The starting design is an 86-residue minibinder, modelled against an EVE domain-containing protein from Bartonella.

Target sequence: MKHWAAVILRAYARLAAEFGFLQVCHGKATSLRQTSKGDEVFIYCPRNEMGTGQNLQTIEFQCVFTGNHIYQVEQAPHFLPFRKGVIFKKQE

Starting binder sequence: DPEYGVLVSFDELIKMLKKLLEQLDKKPSSKLVSRIIILIIILYKMAKKIDKERYKKVKKLIDKFLEIAEKKGIDIDEFEEFVKKQ

The predicted pose of the binder on its target:
Amino acid sequence: MKHWAAVILRAYARLAAEFGFLQVCHGKATSLRQTSKGDEVFIYCPRNEMGTGQNLQTIEFQCVFTGNHIYQVEQAPHFLPFRKGVIFKKQE
Amino acid sequence: DPEYGVLVSFDELIKMLKKLLEQLDKKPSSKLVSRIIILIIILYKMAKKIDKERYKKVKKLIDKFLEIAEKKGIDIDEFEEFVKKQ
């Protein structure tokens, strides 16, 4: 079991928590391929949104990879990011 | 847009911090100090939740940062604010 850090804006981390996935490195699969089921991720949120909101500077979320499957989605035209399933731990 | 930014292992974060500390000891800059403080915050919070061995490793690097900061006359007000919150 490995421990990872991810740097994600708080608003996007909340979206990821709602749908149970992690998408990193501009949608590339490279880092996700290094992870395994059961690996834990500590999510650092520098800001709530880009250019606005509070400077949070904290580890706010934690999640665990639920499997080894990496899948691809069409998030927008010409943006087909890779994702991996996670389960978020309770917040606060 | 960094909304889905970096995914880095604990061990890689340690390697990054060591490298940044070497750079700070050679050529101080406010940008480098800010990067180091953020990295320390991440590593400290992770290590507290993992185990004592990882916590000791992070603490040694924090002590090294404080040593360099004192030697170079570096402003660490942001880091002191972090310590107060912990």

Nothing here rests on a binding measurement; every structure and every effect is predicted.

A strand near the binder's N-terminus pairs with a target strand, with binder Gly5, Val6, Val8 and Phe10 making backbone hydrogen bonds along target Val7, Ala5 and His3. Binder Leu7 rests against target Trp4, Ala6, Val24 and Ser31. The binder's second helix, from Ile38 to Ile50, covers a patch that includes target Phe42, Tyr44 and Ile59. Each step edits the best binder so far, called the baseline, and is compared with it.

Q: Would swapping the baseline for the F10R+I50V variant improve predicted binding?

A: No, it is a setback. At the start of the binder's first helix, Arg10 keeps the backbone hydrogen bond that Phe10 makes to target His3 and adds side-chain contact. In the second helix, Val50 still touches target His3 but, being shorter than isoleucine, loses target Phe42. Reduced hydrophobic cover may be the cost, though either edit could be responsible. The baseline stays.

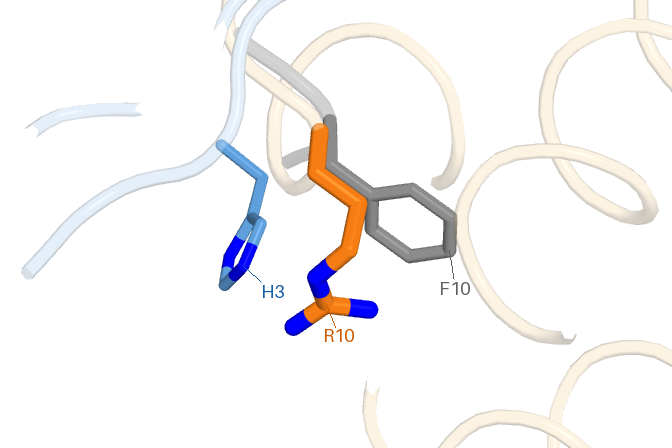
F10R beside target His3, with the old side chain in gray, the new one in orange and target residues in blue. Only one of the repeated predictions is pictured each time, with dashes for its possible hydrogen bonds; only those that persist from model to model count as bonds in the text.

Q: Is my colleague right that L7R+L13I should bind more poorly than the baseline?

A: Yes, it is predicted to be far worse, and no reliable bound structure emerges. Binder Leu13, in the first helix, only grazes target Ala5, whereas Leu7 sits mid-strand against target Trp4, Ala6, Val24 and Ser31. A charged arginine in that largely nonpolar site is the likelier culprit, but this step does not separate the edits. Both are dropped.

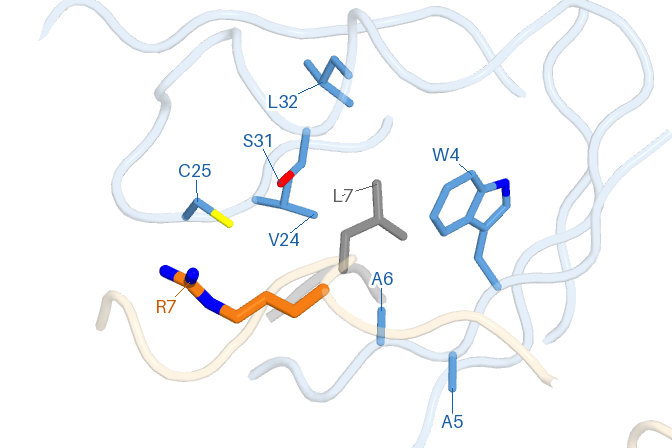
L7R among target Trp4, Ala6, Val24 and Ser31.

Q: How does S9T+K45Q affect the computed favourability of binding?

A: It goes up. On the binder's strand, Thr9 lies against target Trp4 as serine did. In the second helix, Lys45 only leans on target Ile59, while Gln45 also touches Thr58 and hydrogen-bonds to the target backbone at Gln57 and Ile59. An amide can both donate and accept hydrogen bonds, which suits exposed backbone. That is a plausible source of the gain, although threonine's preference for strands may contribute. Both edits join the baseline.

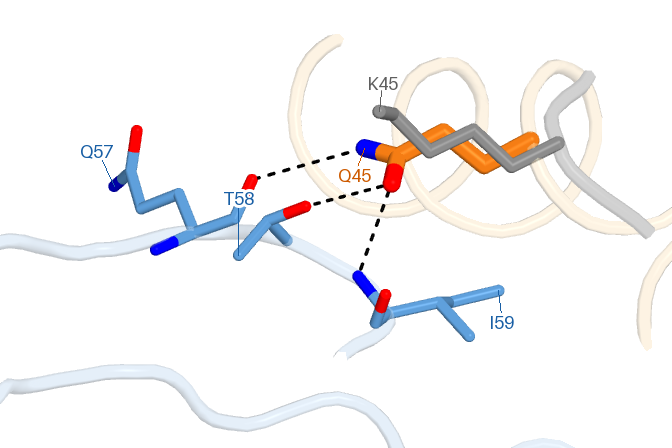
K45Q with target Gln57, Thr58 and Ile59.

Q: Is L13F+M46A expected to bind the target worse?

A: Yes, worse. Binder Phe13 reaches target Ala5 more fully than leucine does. However, Met46 in the second helix spans target His3, Trp4, Ala5, Phe42 and Ile59, and Ala46 retains only Phe42. The space left by that long, flexible side chain probably outweighs anything phenylalanine adds. The baseline is unchanged.

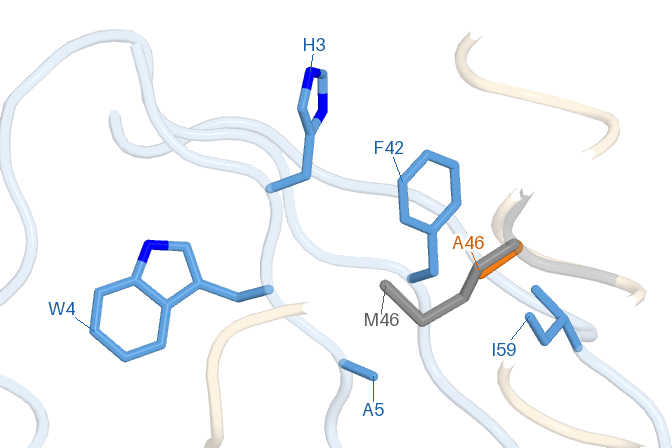
M46A with target His3, Trp4, Ala5, Phe42 and Ile59.

Q: Should L7K be considered a predicted gain-of-binding variant?

A: No, it loses heavily, and the binder has no dependable placement on the target. This lone edit replaces the leucine that nestles against target Trp4, Val24 and Ser31. As with arginine, the likely problem is burying a charge where a nonpolar side chain fits. Leu7 stays.

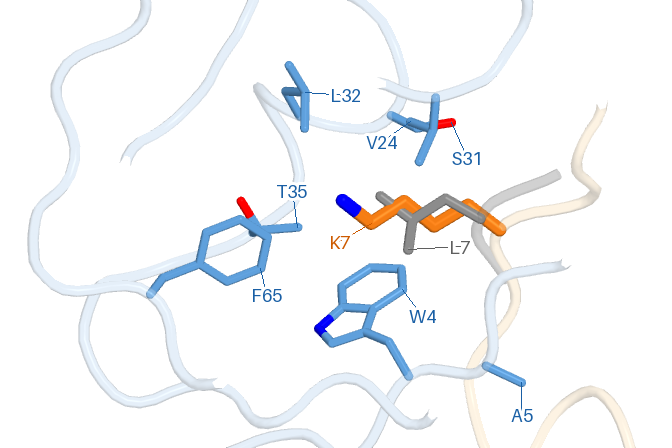
L7K with target Trp4, Val24, Ser31 and their neighbours.

Q: Would moving to V6A+I42V improve the modelled binding?

A: No, it sets binding back. Binder Ala6 preserves the backbone bond to target Val7, and binder Val42 still meets target Tyr44, but binder Gln45 loses its bond to the backbone of target Gln57. Both side chains shrink, and alanine favours strands less than valine, so the fit may loosen. Neither edit is kept.

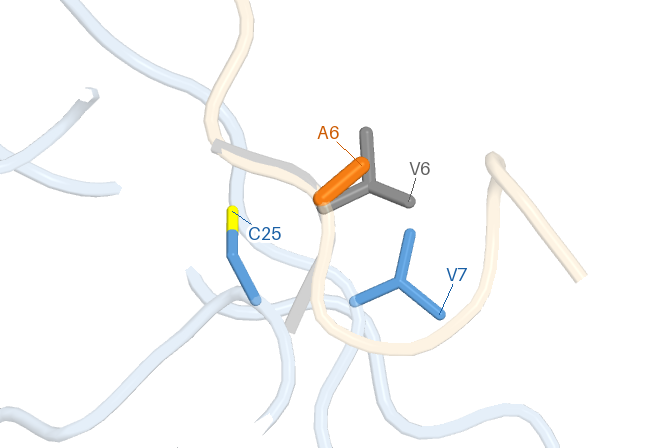
V6A near target Val7 and Cys25.

Q: My colleague expects G5D to bind more poorly than the baseline. Do the predictions agree?

A: No, binding is comparable. Binder Asp5 keeps glycine's backbone bonds to target Val7 and Cys25. It also touches target Val24 and Cys25 and hydrogen-bonds to the Cys25–His26 loop, while binder Tyr4 loses a hydrogen bond to target Arg47. That loss, or the cost of stripping water from a carboxylate, may cancel the new contacts. The baseline keeps glycine.

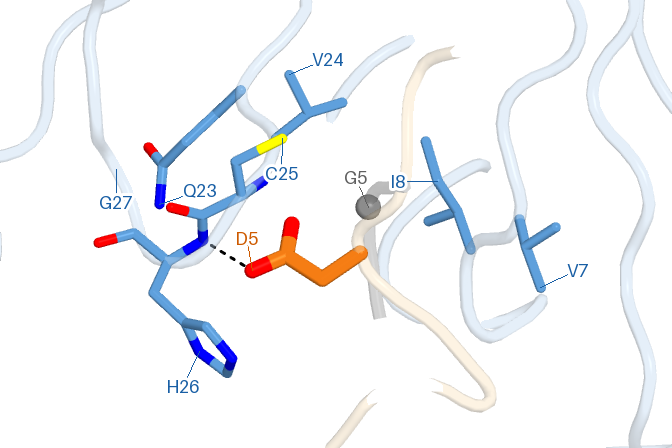
G5D beside target Val7, Val24, Cys25 and His26.

Q: What does E3K+L7R do to the predicted favourability of binding?

A: It goes down sharply, leaving no trustworthy complex. In the binder's N-terminal loop, Glu3 touches target His26 and hydrogen-bonds to its backbone, and lysine reverses its charge. Arg7 again puts a charge against target Trp4 and Val24. That could explain the result by itself, so little is learned about Lys3. Both edits are discarded.

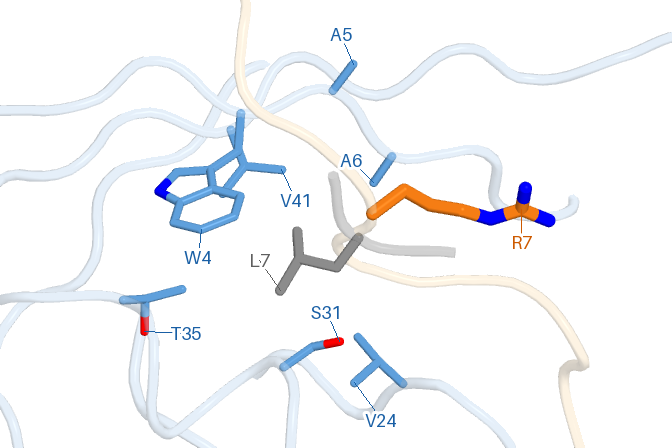
L7R with target Trp4, Val24, Ser31 and nearby residues.

Q: Is I42F+M46Q going to bind worse in the model?

A: Yes, much worse, with no convincing bound arrangement. Both edits lie on the contact face of the binder's second helix. A phenylalanine may crowd target Tyr44, where Ile42 fits, and glutamine brings a polar amide to the mostly hydrophobic patch under Met46. Either could be disruptive, and the baseline stands.

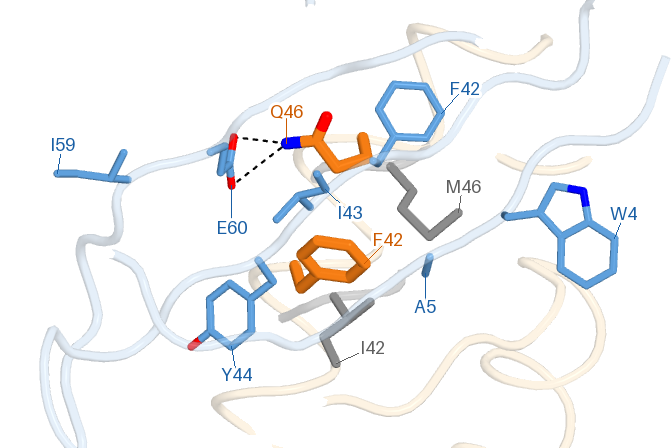
I42F+M46Q facing target Trp4, Ala5, Phe42, Tyr44 and Ile59.

Q: Does G5N+R54K count as a computed gain of binding?

A: No, it is neutral. Binder Asn5 touches target Cys25 and hydrogen-bonds to its backbone, but glycine's backbone pairing with target Val7 and Cys25 disappears, suggesting a roughly even trade. In the binder's third helix, Lys54 just brushes target His3, as arginine does. Neither edit is adopted.

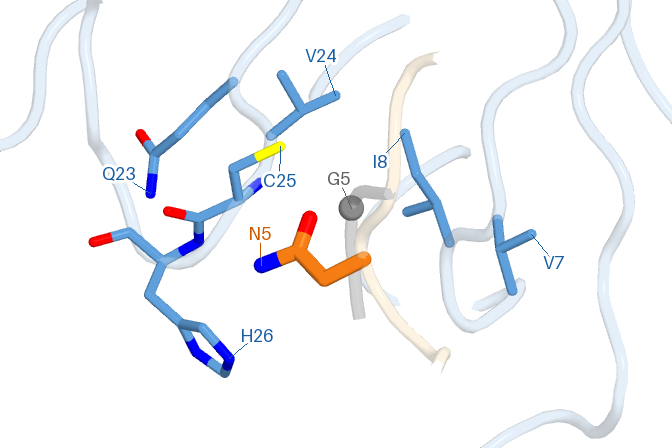
G5N near target Val7, Cys25 and His26.

Q: Would replacing the baseline with the I38Q variant improve predicted binding?

A: Yes, it is an improvement. In the baseline, Ile38 of the binder's second helix only skims target Tyr44. Gln38 makes no lasting target contact, though nearby binder Ile41 now meets target Gln57. A polar residue may suit this partly exposed edge or let the helix settle, but the contacts offer only a partial explanation. I38Q is carried forward.

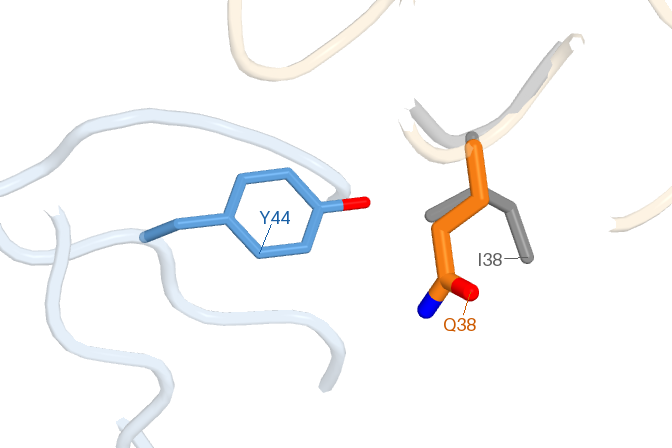
I38Q near target Tyr44.

Q: Is it true, as my colleague thinks, that P2S+K49S is predicted to bind more poorly?

A: Yes, it is. Pro2 in the binder's N-terminal loop lies against target Tyr12, and serine gives up that contact. In the second helix, Ser49 still touches target Phe42 but lacks lysine's long aliphatic stem. The helix also loses contacts, including binder Met46 with target Ile59 and binder Gln45's bond to target Gln57. It may be less well seated, though either edit could contribute. The baseline remains.

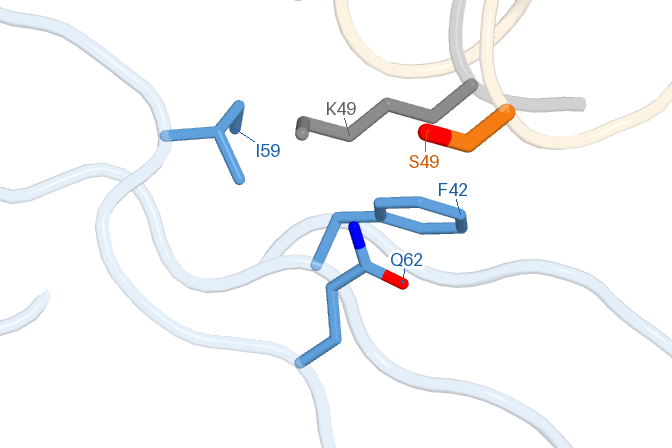
K49S with target Phe42, Ile59 and Gln62.

Q: How is the modelled favourability of binding affected by K85P?

A: It goes down. Position 85 is in the binder's last helix, and neither lysine nor proline holds a target contact there. Elsewhere, binder Pro2 loses target Tyr12 and binder Ile41 loses target Gln57. Proline can disturb a helix, so the effect may be indirect; local contacts do not explain it. Lys85 stays.

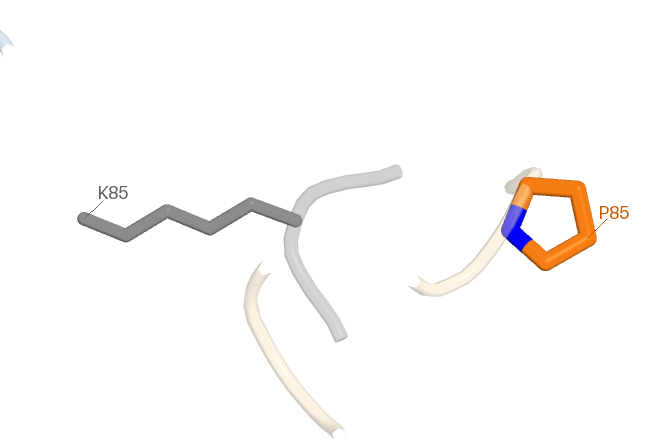
K85P, with the old binder laid onto the new pose and no target residue close enough to draw.

Q: Is G5D+V6Y predicted to bind the target worse?

A: No, better. Binder Asp5 again touches target Val24 and Cys25 and bonds to the backbone of Cys25 and His26. Binder Tyr6 keeps valine's backbone bond to target Val7 and adds side-chain packing on it. Since G5D alone was neutral on an earlier baseline, the aromatic ring probably matters, either by itself or together with aspartate. Both edits enter the baseline.

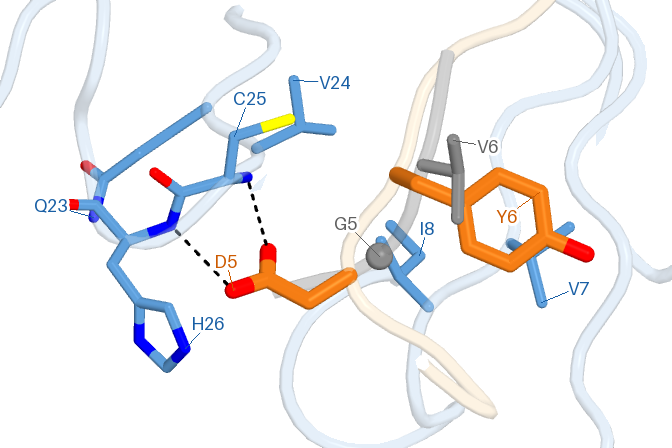
G5D+V6Y alongside target Val7, Val24, Cys25 and His26.

Q: Should D5Y+K85N be read as a gain of binding in the predictions?

A: No, it is a large loss. Binder Tyr5 preserves the strand's backbone bonds, but its ring lies against target Leu9, His26 and Met50, and aspartate's side-chain bonds to the Cys25–His26 backbone vanish. Binder Asn85 loses only a faint contact with target Gln57. The site at position 5 may suit small residues better, although the proline result means position 85 cannot be dismissed. Neither edit is retained.

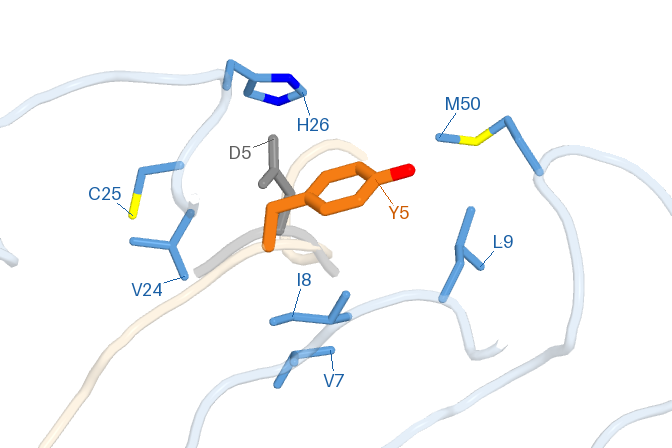
D5Y among target Val7, Leu9, Cys25, His26 and Met50.

Q: Would switching to K49R+K56R improve the computed binding?

A: No, it is a lateral change. Binder Arg49 keeps lysine's contact with target Phe42 and extends to target Ile59, while binder position 56, in the third helix, stays clear of the target. Both edits preserve a long, positively charged side chain, which may be why little changes. The baseline holds.

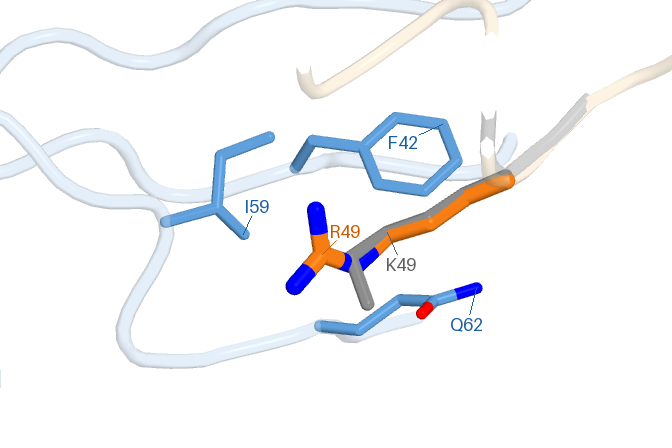
K49R with target Phe42, Ile59 and Gln62.

Q: Is my colleague correct to expect poorer binding from E3Y+D5N?

A: Yes, the model agrees. Binder Glu3 now forms a salt bridge with target Arg47. Tyr3 touches target Pro46 and Arg47 and hydrogen-bonds to the latter, but gives up the charge pairing. Binder Asn5 merely contacts target Cys25, without aspartate's hydrogen bonds. Both edits remove an acid with polar partners, and either may account for the decline. Both are dropped.

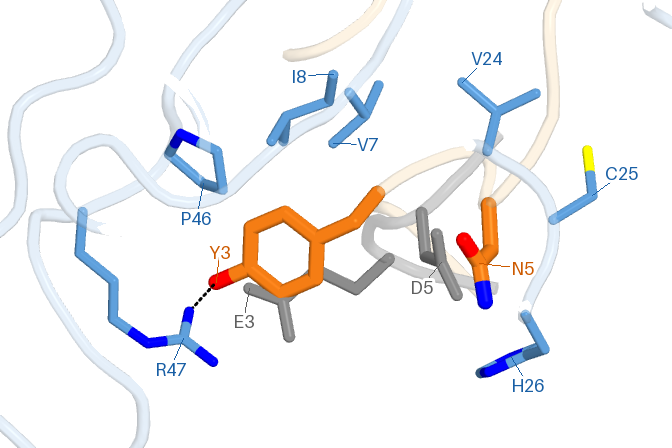
E3Y+D5N with target Val7, Cys25, His26, Pro46 and Arg47.

The best design overall carries G5D+V6Y+S9T+I38Q+K45Q. It is predicted to bind far better than the start, with a confidently modelled interface.

Final binder sequence: DPEYDYLVTFDELIKMLKKLLEQLDKKPSSKLVSRIIQLIIILYQMAKKIDKERYKKVKKLIDKFLEIAEKKGIDIDEFEEFVKKQ

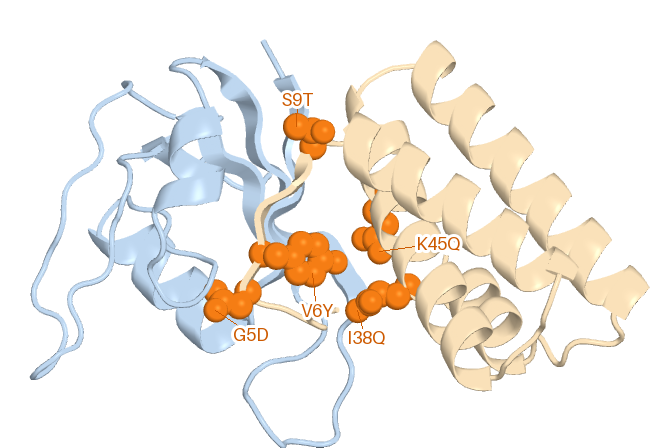
The final complex, with the target in pale blue, the binder in pale orange and side chains that differ from the start as orange spheres.

For this target, the predictions favor a binder strand, positions 5 to 10, that pairs with the backbone from target His3 to Val7. It needs a nonpolar residue such as Leu7 against target Trp4 and Val24. The best combination adds Asp5 at the target's Cys25–His26 loop, Tyr6 over target Val7, Thr9 on target Trp4 and Glu3 opposite target Arg47.

On the binder's second helix, the predictions favor hydrophobic Ile42, Met46 and Ile50 across target Tyr44, Ala5 and Phe42. They also favor Gln45 for the exposed backbone of target Gln57 and Ile59, lysine or arginine at position 49, and polar Gln38 at the edge.

The clearest things to avoid are a positive charge at binder position 7 and proline at 85. Paired edits also caution against a bulky ring at position 5 or 42, a small or polar residue at 46, and shortening the side chains that cover target Phe42. Extra contacts alone do not guarantee better predicted binding.